# Side-chain changes in a nanobody designed against ribosomal protein bS20

The target was small ribosomal subunit protein bS20 from Planctomycetota: MAHSISAKKRIRQNETRRMRNQVRTSALKTEVKKYLKLIQQREVDAAGEELKRVYKTLDQVAAKGTIHANTAARRKARLAKRFQALKAAQTA

The starting nanobody was: QVQLQESGGGLVQAGGSLRLSCAASGNIEGTRGMGWYRQAPGKEREFVAAILSSGATIYADSVKGRFTISRDNAKNTVYLQMNSLKPEDTAVYYCASVFQDYWGQGTQVTVSS

Predicted starting complex, target first:
């Protein structure tokens, strides 16, 4: 049946999209984990560079619909707060 | 626009090694992550490995310790070193961007017992 063939194509496309979104989520978690480790280690310059990468990753993931834009904005703000706290601790 | 071309596939005995290459015709750095996926006959396409712009790597559990992903930015190329190959690694291997929808055409890897 013609609609049966189209339904199978849509199922494969949805499975690929789901797998791709899972990989994107894992990539985001990996970059955030690297950033937080640099914060823990007090590596100010490296943490700043990694924060820039995490920002871009959050924007890309939001643009693809994996997370909502509001979620991306909230996470950016929370991660930046950690970085600002690290920088403030160094000058105090 | 990024076009991806895989190479290095072929027939290999179980326990053997292969190195796949993925050459890109566009700016691979702008993708912010490249990866390898595979699809065996009758099965769903599955994730194998990825390398992110930070240099961080991600592996599927089934290939950890046997496969290594790497990148040469000067050559605009991503590699997959596959060691200790098993018959269940037999599949078409695809290079793809992590965050965009760029896909290569695929290269066949066949592991005989």
């Amino acid at each position: 049946m013609a609609h049966s063939i189209s339904a199978k194509k849509r199922i494969r496309q949805n499975e690929t999209r789901r797998m791709r979104n899972q990989v994107r989520t894992s990539a985001l978690k990996t970059e955030v984990k690297k950033y937080l480790k640099l914060i823990q280690q007090r590596e100010v310059d490296a943490a700043g560079e990694e924060l820039k990468r995490v920002y871009k990753t959050l924007d890309q993931v939001a643009a693809k619909g994996t997370i909502h834009a509001n979620t991306a904005a909230r996470r950016k703000a929370r991660l930046a707060k950690r970085f600002q706290a690290l920088k403030a601790a160094q000058t105090a | 626009q990024v076009q991806l071309q895989e190479s290095g596939g072929g027939l290999v005995q179980a326990g053997g090694s292969l190195r796949l290459s993925c050459a890109a015709s566009g700016n691979i750095e702008g993708t912010r992550g490249m990866g390898w996926y595979r699809q065996a006959p009758g099965k769903e396409r599955e994730f194998v490995a990825a390398i992110l712009s930070s240099g961080a790597t991600i592996y599927a559990d089934s290939v950890k310790g046997r496969f290594t992903i790497s990148r040469d930015n000067a050559k605009n190329t991503v590699y997959l070193q596959m060691n200790s190959l098993k018959p269940e690694d037999t599949a078409v291997y695809y290079c793809a961007s992590v965050f965009q929808d760029y896909w290569g055409q695929g290269t066949q890897v066949t592991v005989s017992s």

The site was helical. The binder's CDR3 lay against target Arg20, Arg24, Thr57 and Gln60, its CDR2 against Ala27, Thr30 and Glu31, and its framework against Met19 and Val23. Residues are numbered sequentially along each chain, not by an antibody scheme. All structures and effects on binding were computed, not measured. Each variant was built on and compared with the best design so far, called the template.

1. Changing Glu29 to Asp in CDR1 and Gln100 to Glu in CDR3 gave a variant that outperformed the starting design in silico. Asp29 formed a salt bridge with target Lys56, where Glu29 had made no steady contact. Glu100 kept the backbone hydrogen bonds to target Arg20 and Arg24, and binder Ser53 gained a hydrogen bond to target Glu31. Acidic groups plausibly suited this basic surface, although neither change was tested alone. Both were carried forward.

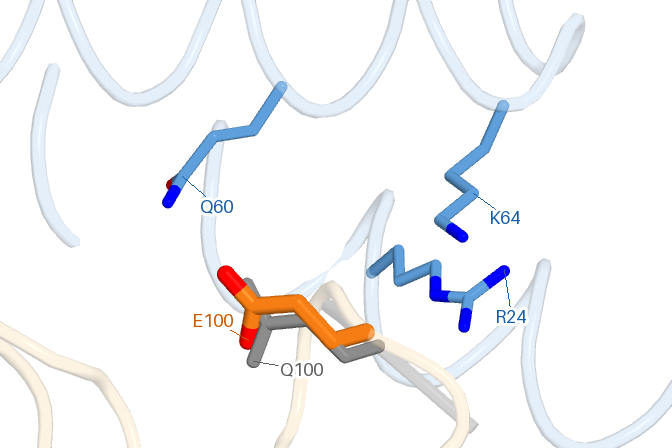
Gln100 to Glu near target Arg24, Gln60 and Lys64, with the old side chain gray, the new one orange and target residues blue. In every panel, a dashed line is a polar contact in that particular model; some don't hold up in repeat predictions, and the text doesn't count them.

2. With Ile58 changed to Thr in CDR2, the variant underperformed in silico by a wide margin. Isoleucine had packed against target Ala27, whereas threonine only grazed Ser26 and Thr30. The shorter side chain probably could not fill the space.

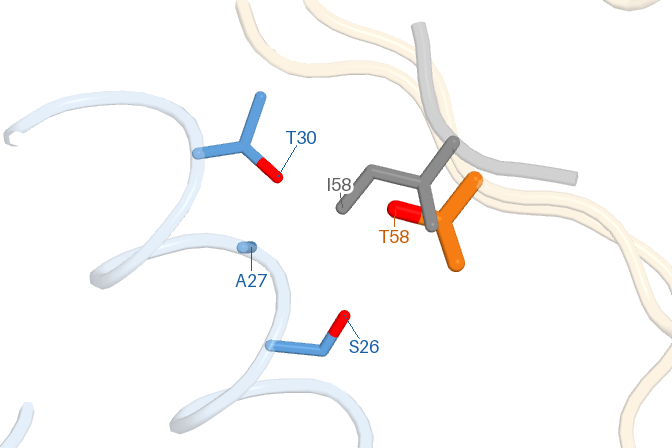
Ile58 to Thr, with target Ser26, Ala27 and Thr30.

3. Phe99 to Ile, combined with Glu100 to Asp, underperformed the template. Phe99 had spanned target Arg24, Ala27, Thr57, Gln60 and Val61, and isoleucine lost Arg24 and Val61. Asp100 hydrogen-bonded to target Gln60 but gave up the backbone bonds to Arg20 and Arg24. Either loss could have been responsible.

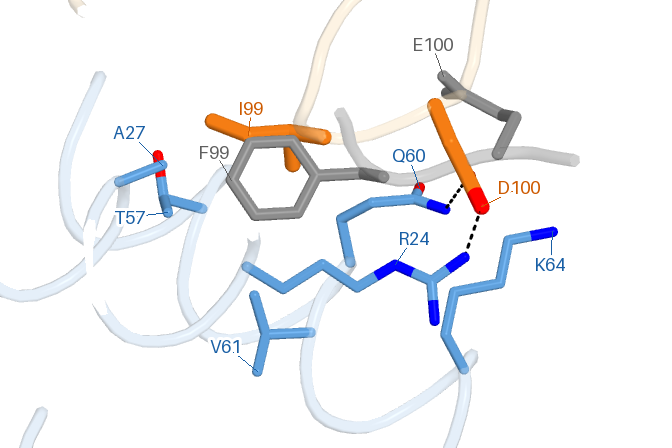
Phe99 to Ile and Glu100 to Asp, with target Arg24, Thr57, Gln60 and Val61.

4. Binder Ala56 to Lys, in CDR2, left predicted performance about level. Alanine had brushed target Thr30 and lysine merely brushed Ser26, suggesting a peripheral position.

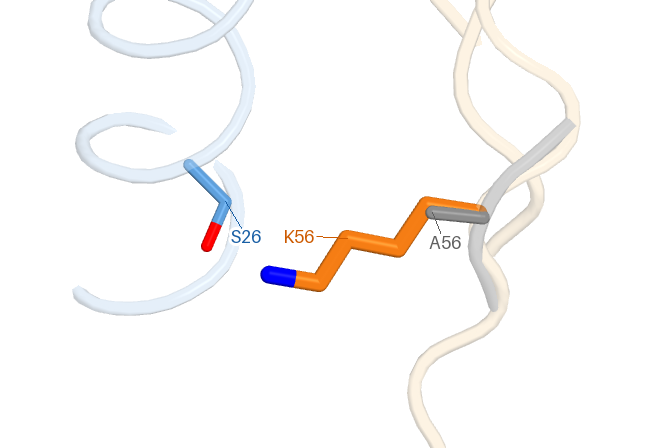
Ala56 to Lys near target Ser26, with the old binder overlaid on the new pose.

5. The Phe99 to Leu variant matched the template. Leucine still packed against target Arg24, Thr57 and Gln60, though not Ala27 or Val61, and binder Asp29 gained a salt bridge with target Arg53. An aromatic ring appeared dispensable here.

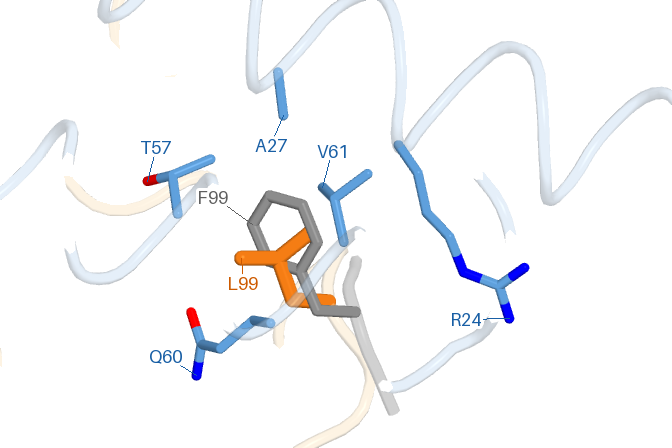
Phe99 to Leu, with target Arg24, Ala27, Thr57, Gln60 and Val61.

6. Changing binder Ala56 to Gln made no appreciable difference in silico. Glutamine only skimmed target Ser26 and Thr30, adding no firm contact.

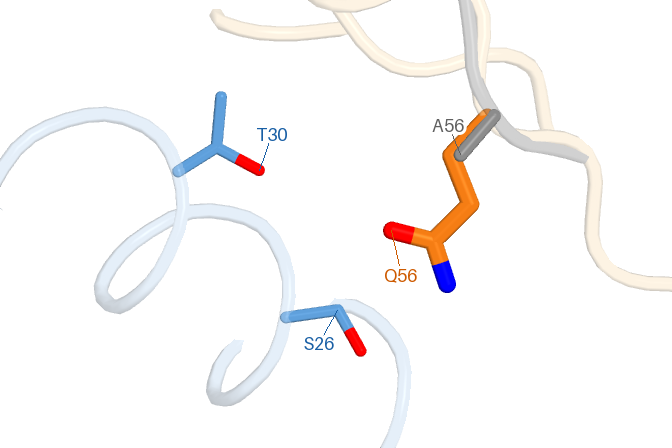
Ala56 to Gln near target Ser26 and Thr30, with the old binder overlaid on the new pose.

7. A variant pairing binder Ala56 to Ser with Glu100 to Gln underperformed. Neither new residue held a steady target contact, so the backbone bonds from position 100 to target Arg20 and Arg24 were lost. Given the tolerance of position 56, removing the acid was the likelier cause, though it was not isolated.

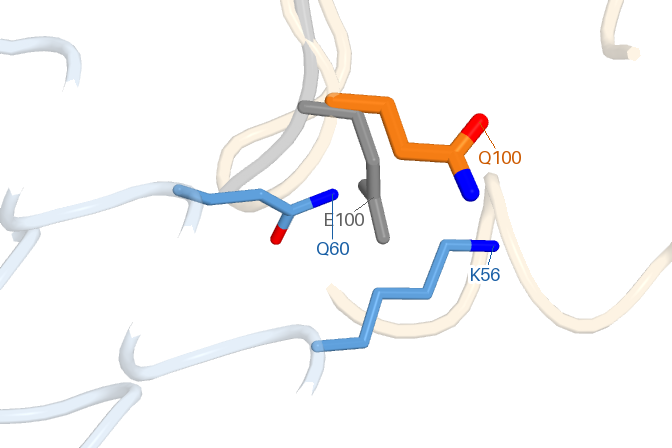
Glu100 to Gln near target Lys56 and Gln60, with the old binder overlaid on the new pose.

8. Binder Ser53 to Tyr together with Glu100 to Tyr also underperformed in silico. Tyr53 traded the hydrogen bond to target Glu31 for packing against target Arg53. Tyr100 kept the backbone bond to target Arg20 but not to Arg24. Lost charge or added bulk may have contributed.

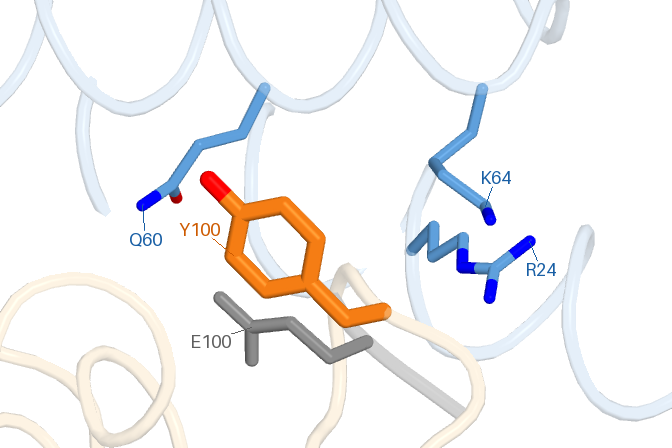
Glu100 to Tyr, with target Arg24, Gln60 and Lys64.

9. Ile58 to Arg performed on a par with the template. Arginine packed against target Met19 and Val23 instead of Ala27, and binder Ser53 lost its bond to target Glu31. Unlike threonine, arginine has a long aliphatic stem, which may have preserved enough packing.

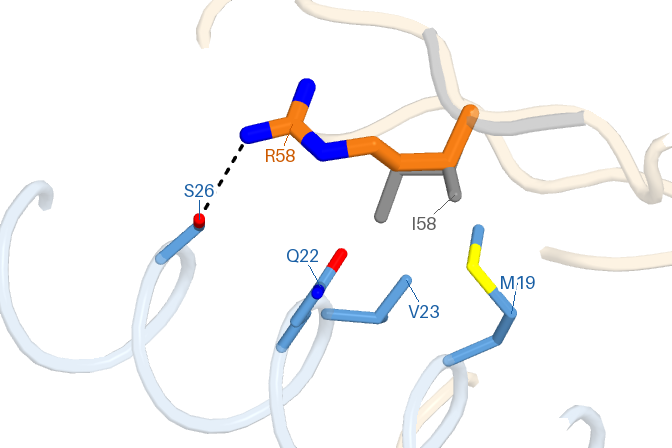
Ile58 to Arg near target Met19, Gln22, Val23 and Ser26, with the old binder overlaid on the new pose.

10. Ser97 to Asn plus Phe99 to Met, both in CDR3, produced little net change. Asn97 lost the backbone hydrogen bond to target Arg20, while Met99 retained packing against target Arg24, Gln60 and Val61. Methionine seemed an adequate substitute in this pairing.

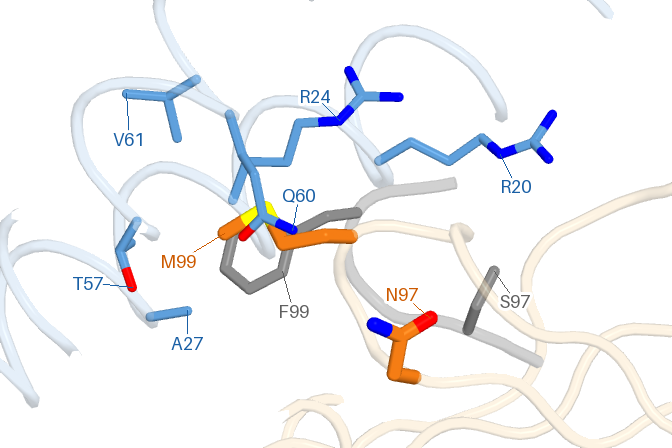
Ser97 to Asn and Phe99 to Met, with target Arg20, Arg24, Gln60 and Val61.

11. When binder Thr31 in CDR1 was changed to Ile, the variant underperformed. Threonine had hydrogen-bonded to target Lys56, whereas isoleucine, which lacks a hydroxyl, made no lasting contact. Binder Phe99 also lost its packing against target Val61. A small polar residue appeared to suit this position better.

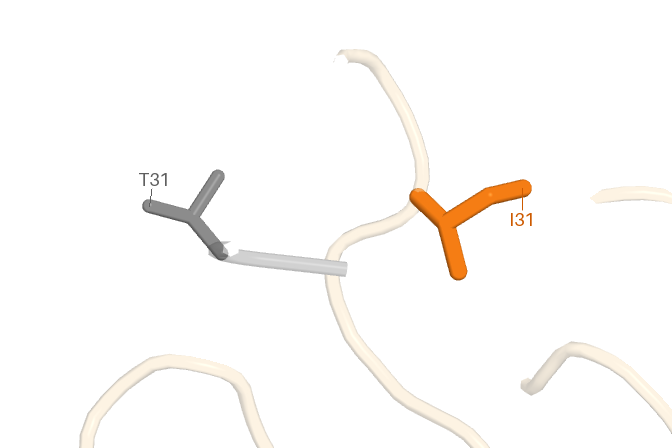
Thr31 to Ile, with the old binder overlaid on the new pose and no target residue close enough to draw.

12. Gly33 to His, in CDR1, outperformed the template in silico. Glycine had made no steady contact, but histidine packed against target Ala27, Thr30 and Glu31 and hydrogen-bonded to Glu31, which binder Ser53 no longer did. Binder Arg32 gained a salt bridge with the same glutamate, and Asp29 gained one with target Arg53. The imidazole probably filled empty space while giving the carboxylate a polar partner. This variant became the template.

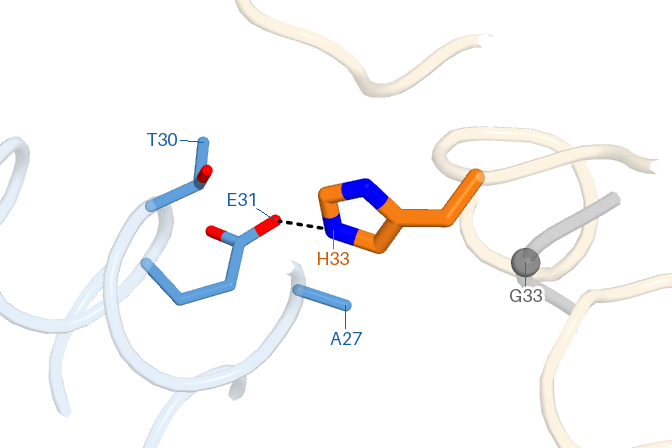
Gly33 to His, with target Ala27, Thr30 and Glu31.

13. Ser54 to His with Ile58 to Gln, both in CDR2, was comparable to the new template. His54 packed against target Thr30, which serine had only grazed. Ile58 now rested on target Val23, and glutamine kept that contact while adding a hydrogen bond to Ser26. The extra contacts brought no clear predicted benefit.

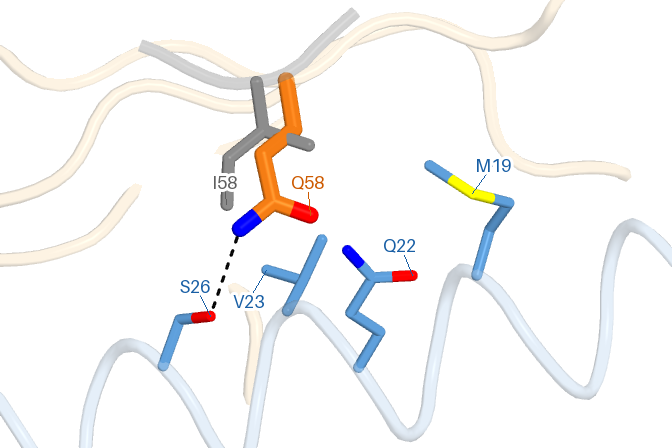
Ile58 to Gln, with target Met19, Gln22, Val23 and Ser26.

14. Changing Ser54 to Lys and Phe99 to Gln left performance essentially unaltered. Lys54, like serine, hardly reached target Thr30. Gln99 lost target Thr57 but packed against Arg24 and Gln60 and hydrogen-bonded to the Arg24 backbone, which may have compensated.

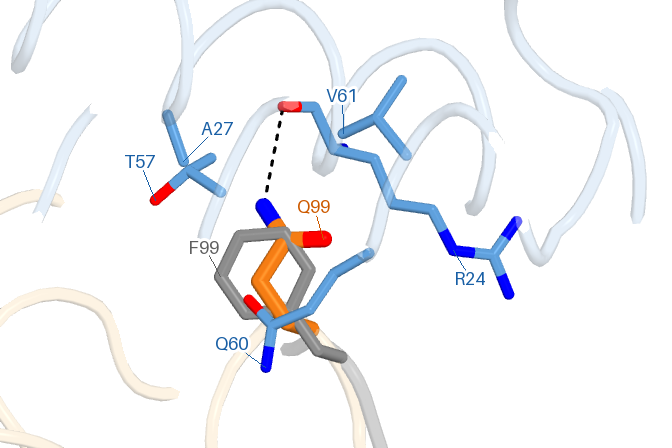
Phe99 to Gln, with target Arg24, Thr57 and Gln60.

15. Binder Ser53 to Lys, made alongside Phe99 to Val, underperformed in silico. Lys53 lost serine's marginal contacts with target Thr30 and Glu31. Val99 kept target Thr57 and Gln60 but not Arg24, and binder Glu100 lost a salt bridge with target Arg20. Like isoleucine, valine is beta-branched and may have fitted poorly, although neither was tested alone.

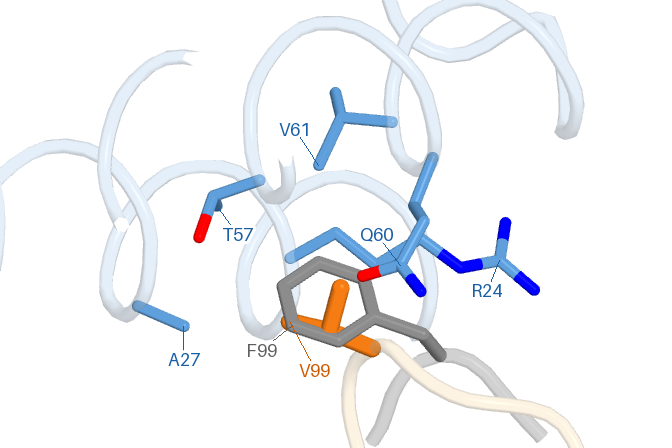
Phe99 to Val, with target Arg24, Thr57 and Gln60.

16. The Val98 to Trp variant, altered in CDR3, underperformed the template markedly. Valine had packed against target Val23, whereas tryptophan lay against Ala27 and Thr57. Binder His33 lost its packing on target Glu31, and Phe99 its packing on Thr57, suggesting that the large indole crowded its neighbors.

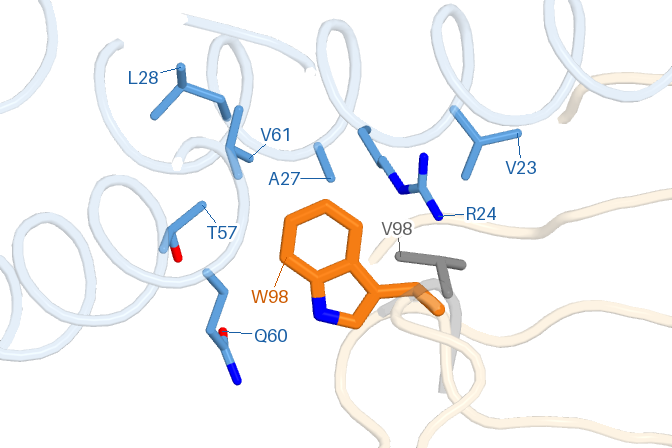
Val98 to Trp, with target Val23, Ala27 and Thr57.

The best design was variant 12, which carried Glu29 to Asp, Gly33 to His and Gln100 to Glu. It far outperformed the starting design in silico, with moderate confidence in the predicted interface. Its sequence was: QVQLQESGGGLVQAGGSLRLSCAASGNIDGTRHMGWYRQAPGKEREFVAAILSSGATIYADSVKGRFTISRDNAKNTVYLQMNSLKPEDTAVYYCASVFEDYWGQGTQVTVSS

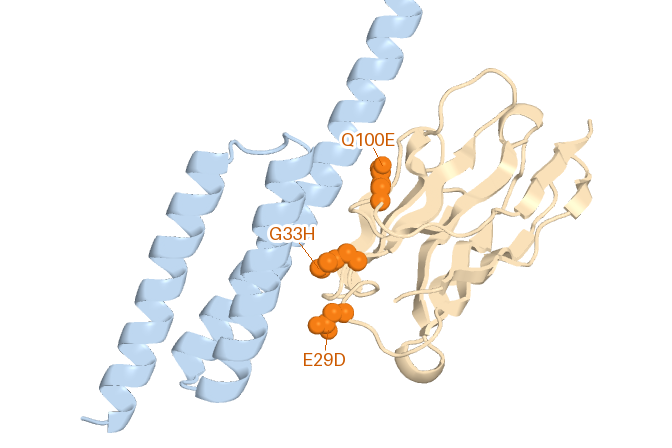
The final complex, with the target pale blue, the binder pale orange and the side chains that differ from the start as orange spheres.

Against this target, the predictions favored acidic binder residues facing the arginines: in the final model, Glu100 formed salt bridges with target Arg20 and Arg24, and Asp29 with target Arg53. The target's acidic patch was met by binder His33, which packed against and hydrogen-bonded to Glu31, and by Arg32, which paired with Glu31 and Glu50. Binder Phe47, Ala50, Ile58 and Val98 covered target Val23, and Phe99 lay across target Arg24, Thr57 and Gln60.

The predictions also favored enough side-chain length at binder position 58 (Ile, Arg or Gln), a residue able to pack against target Arg24 at 99 (Phe, Leu, Met or Gln), and compact valine at 98. Binder positions 54 and 56 offered little to gain. Changes to avoid were Thr at 58, Trp at 98 and Ile at 31 and, less certainly because they were tested only in pairs, beta-branched residues at 99, large residues at 53 and replacements for Glu100.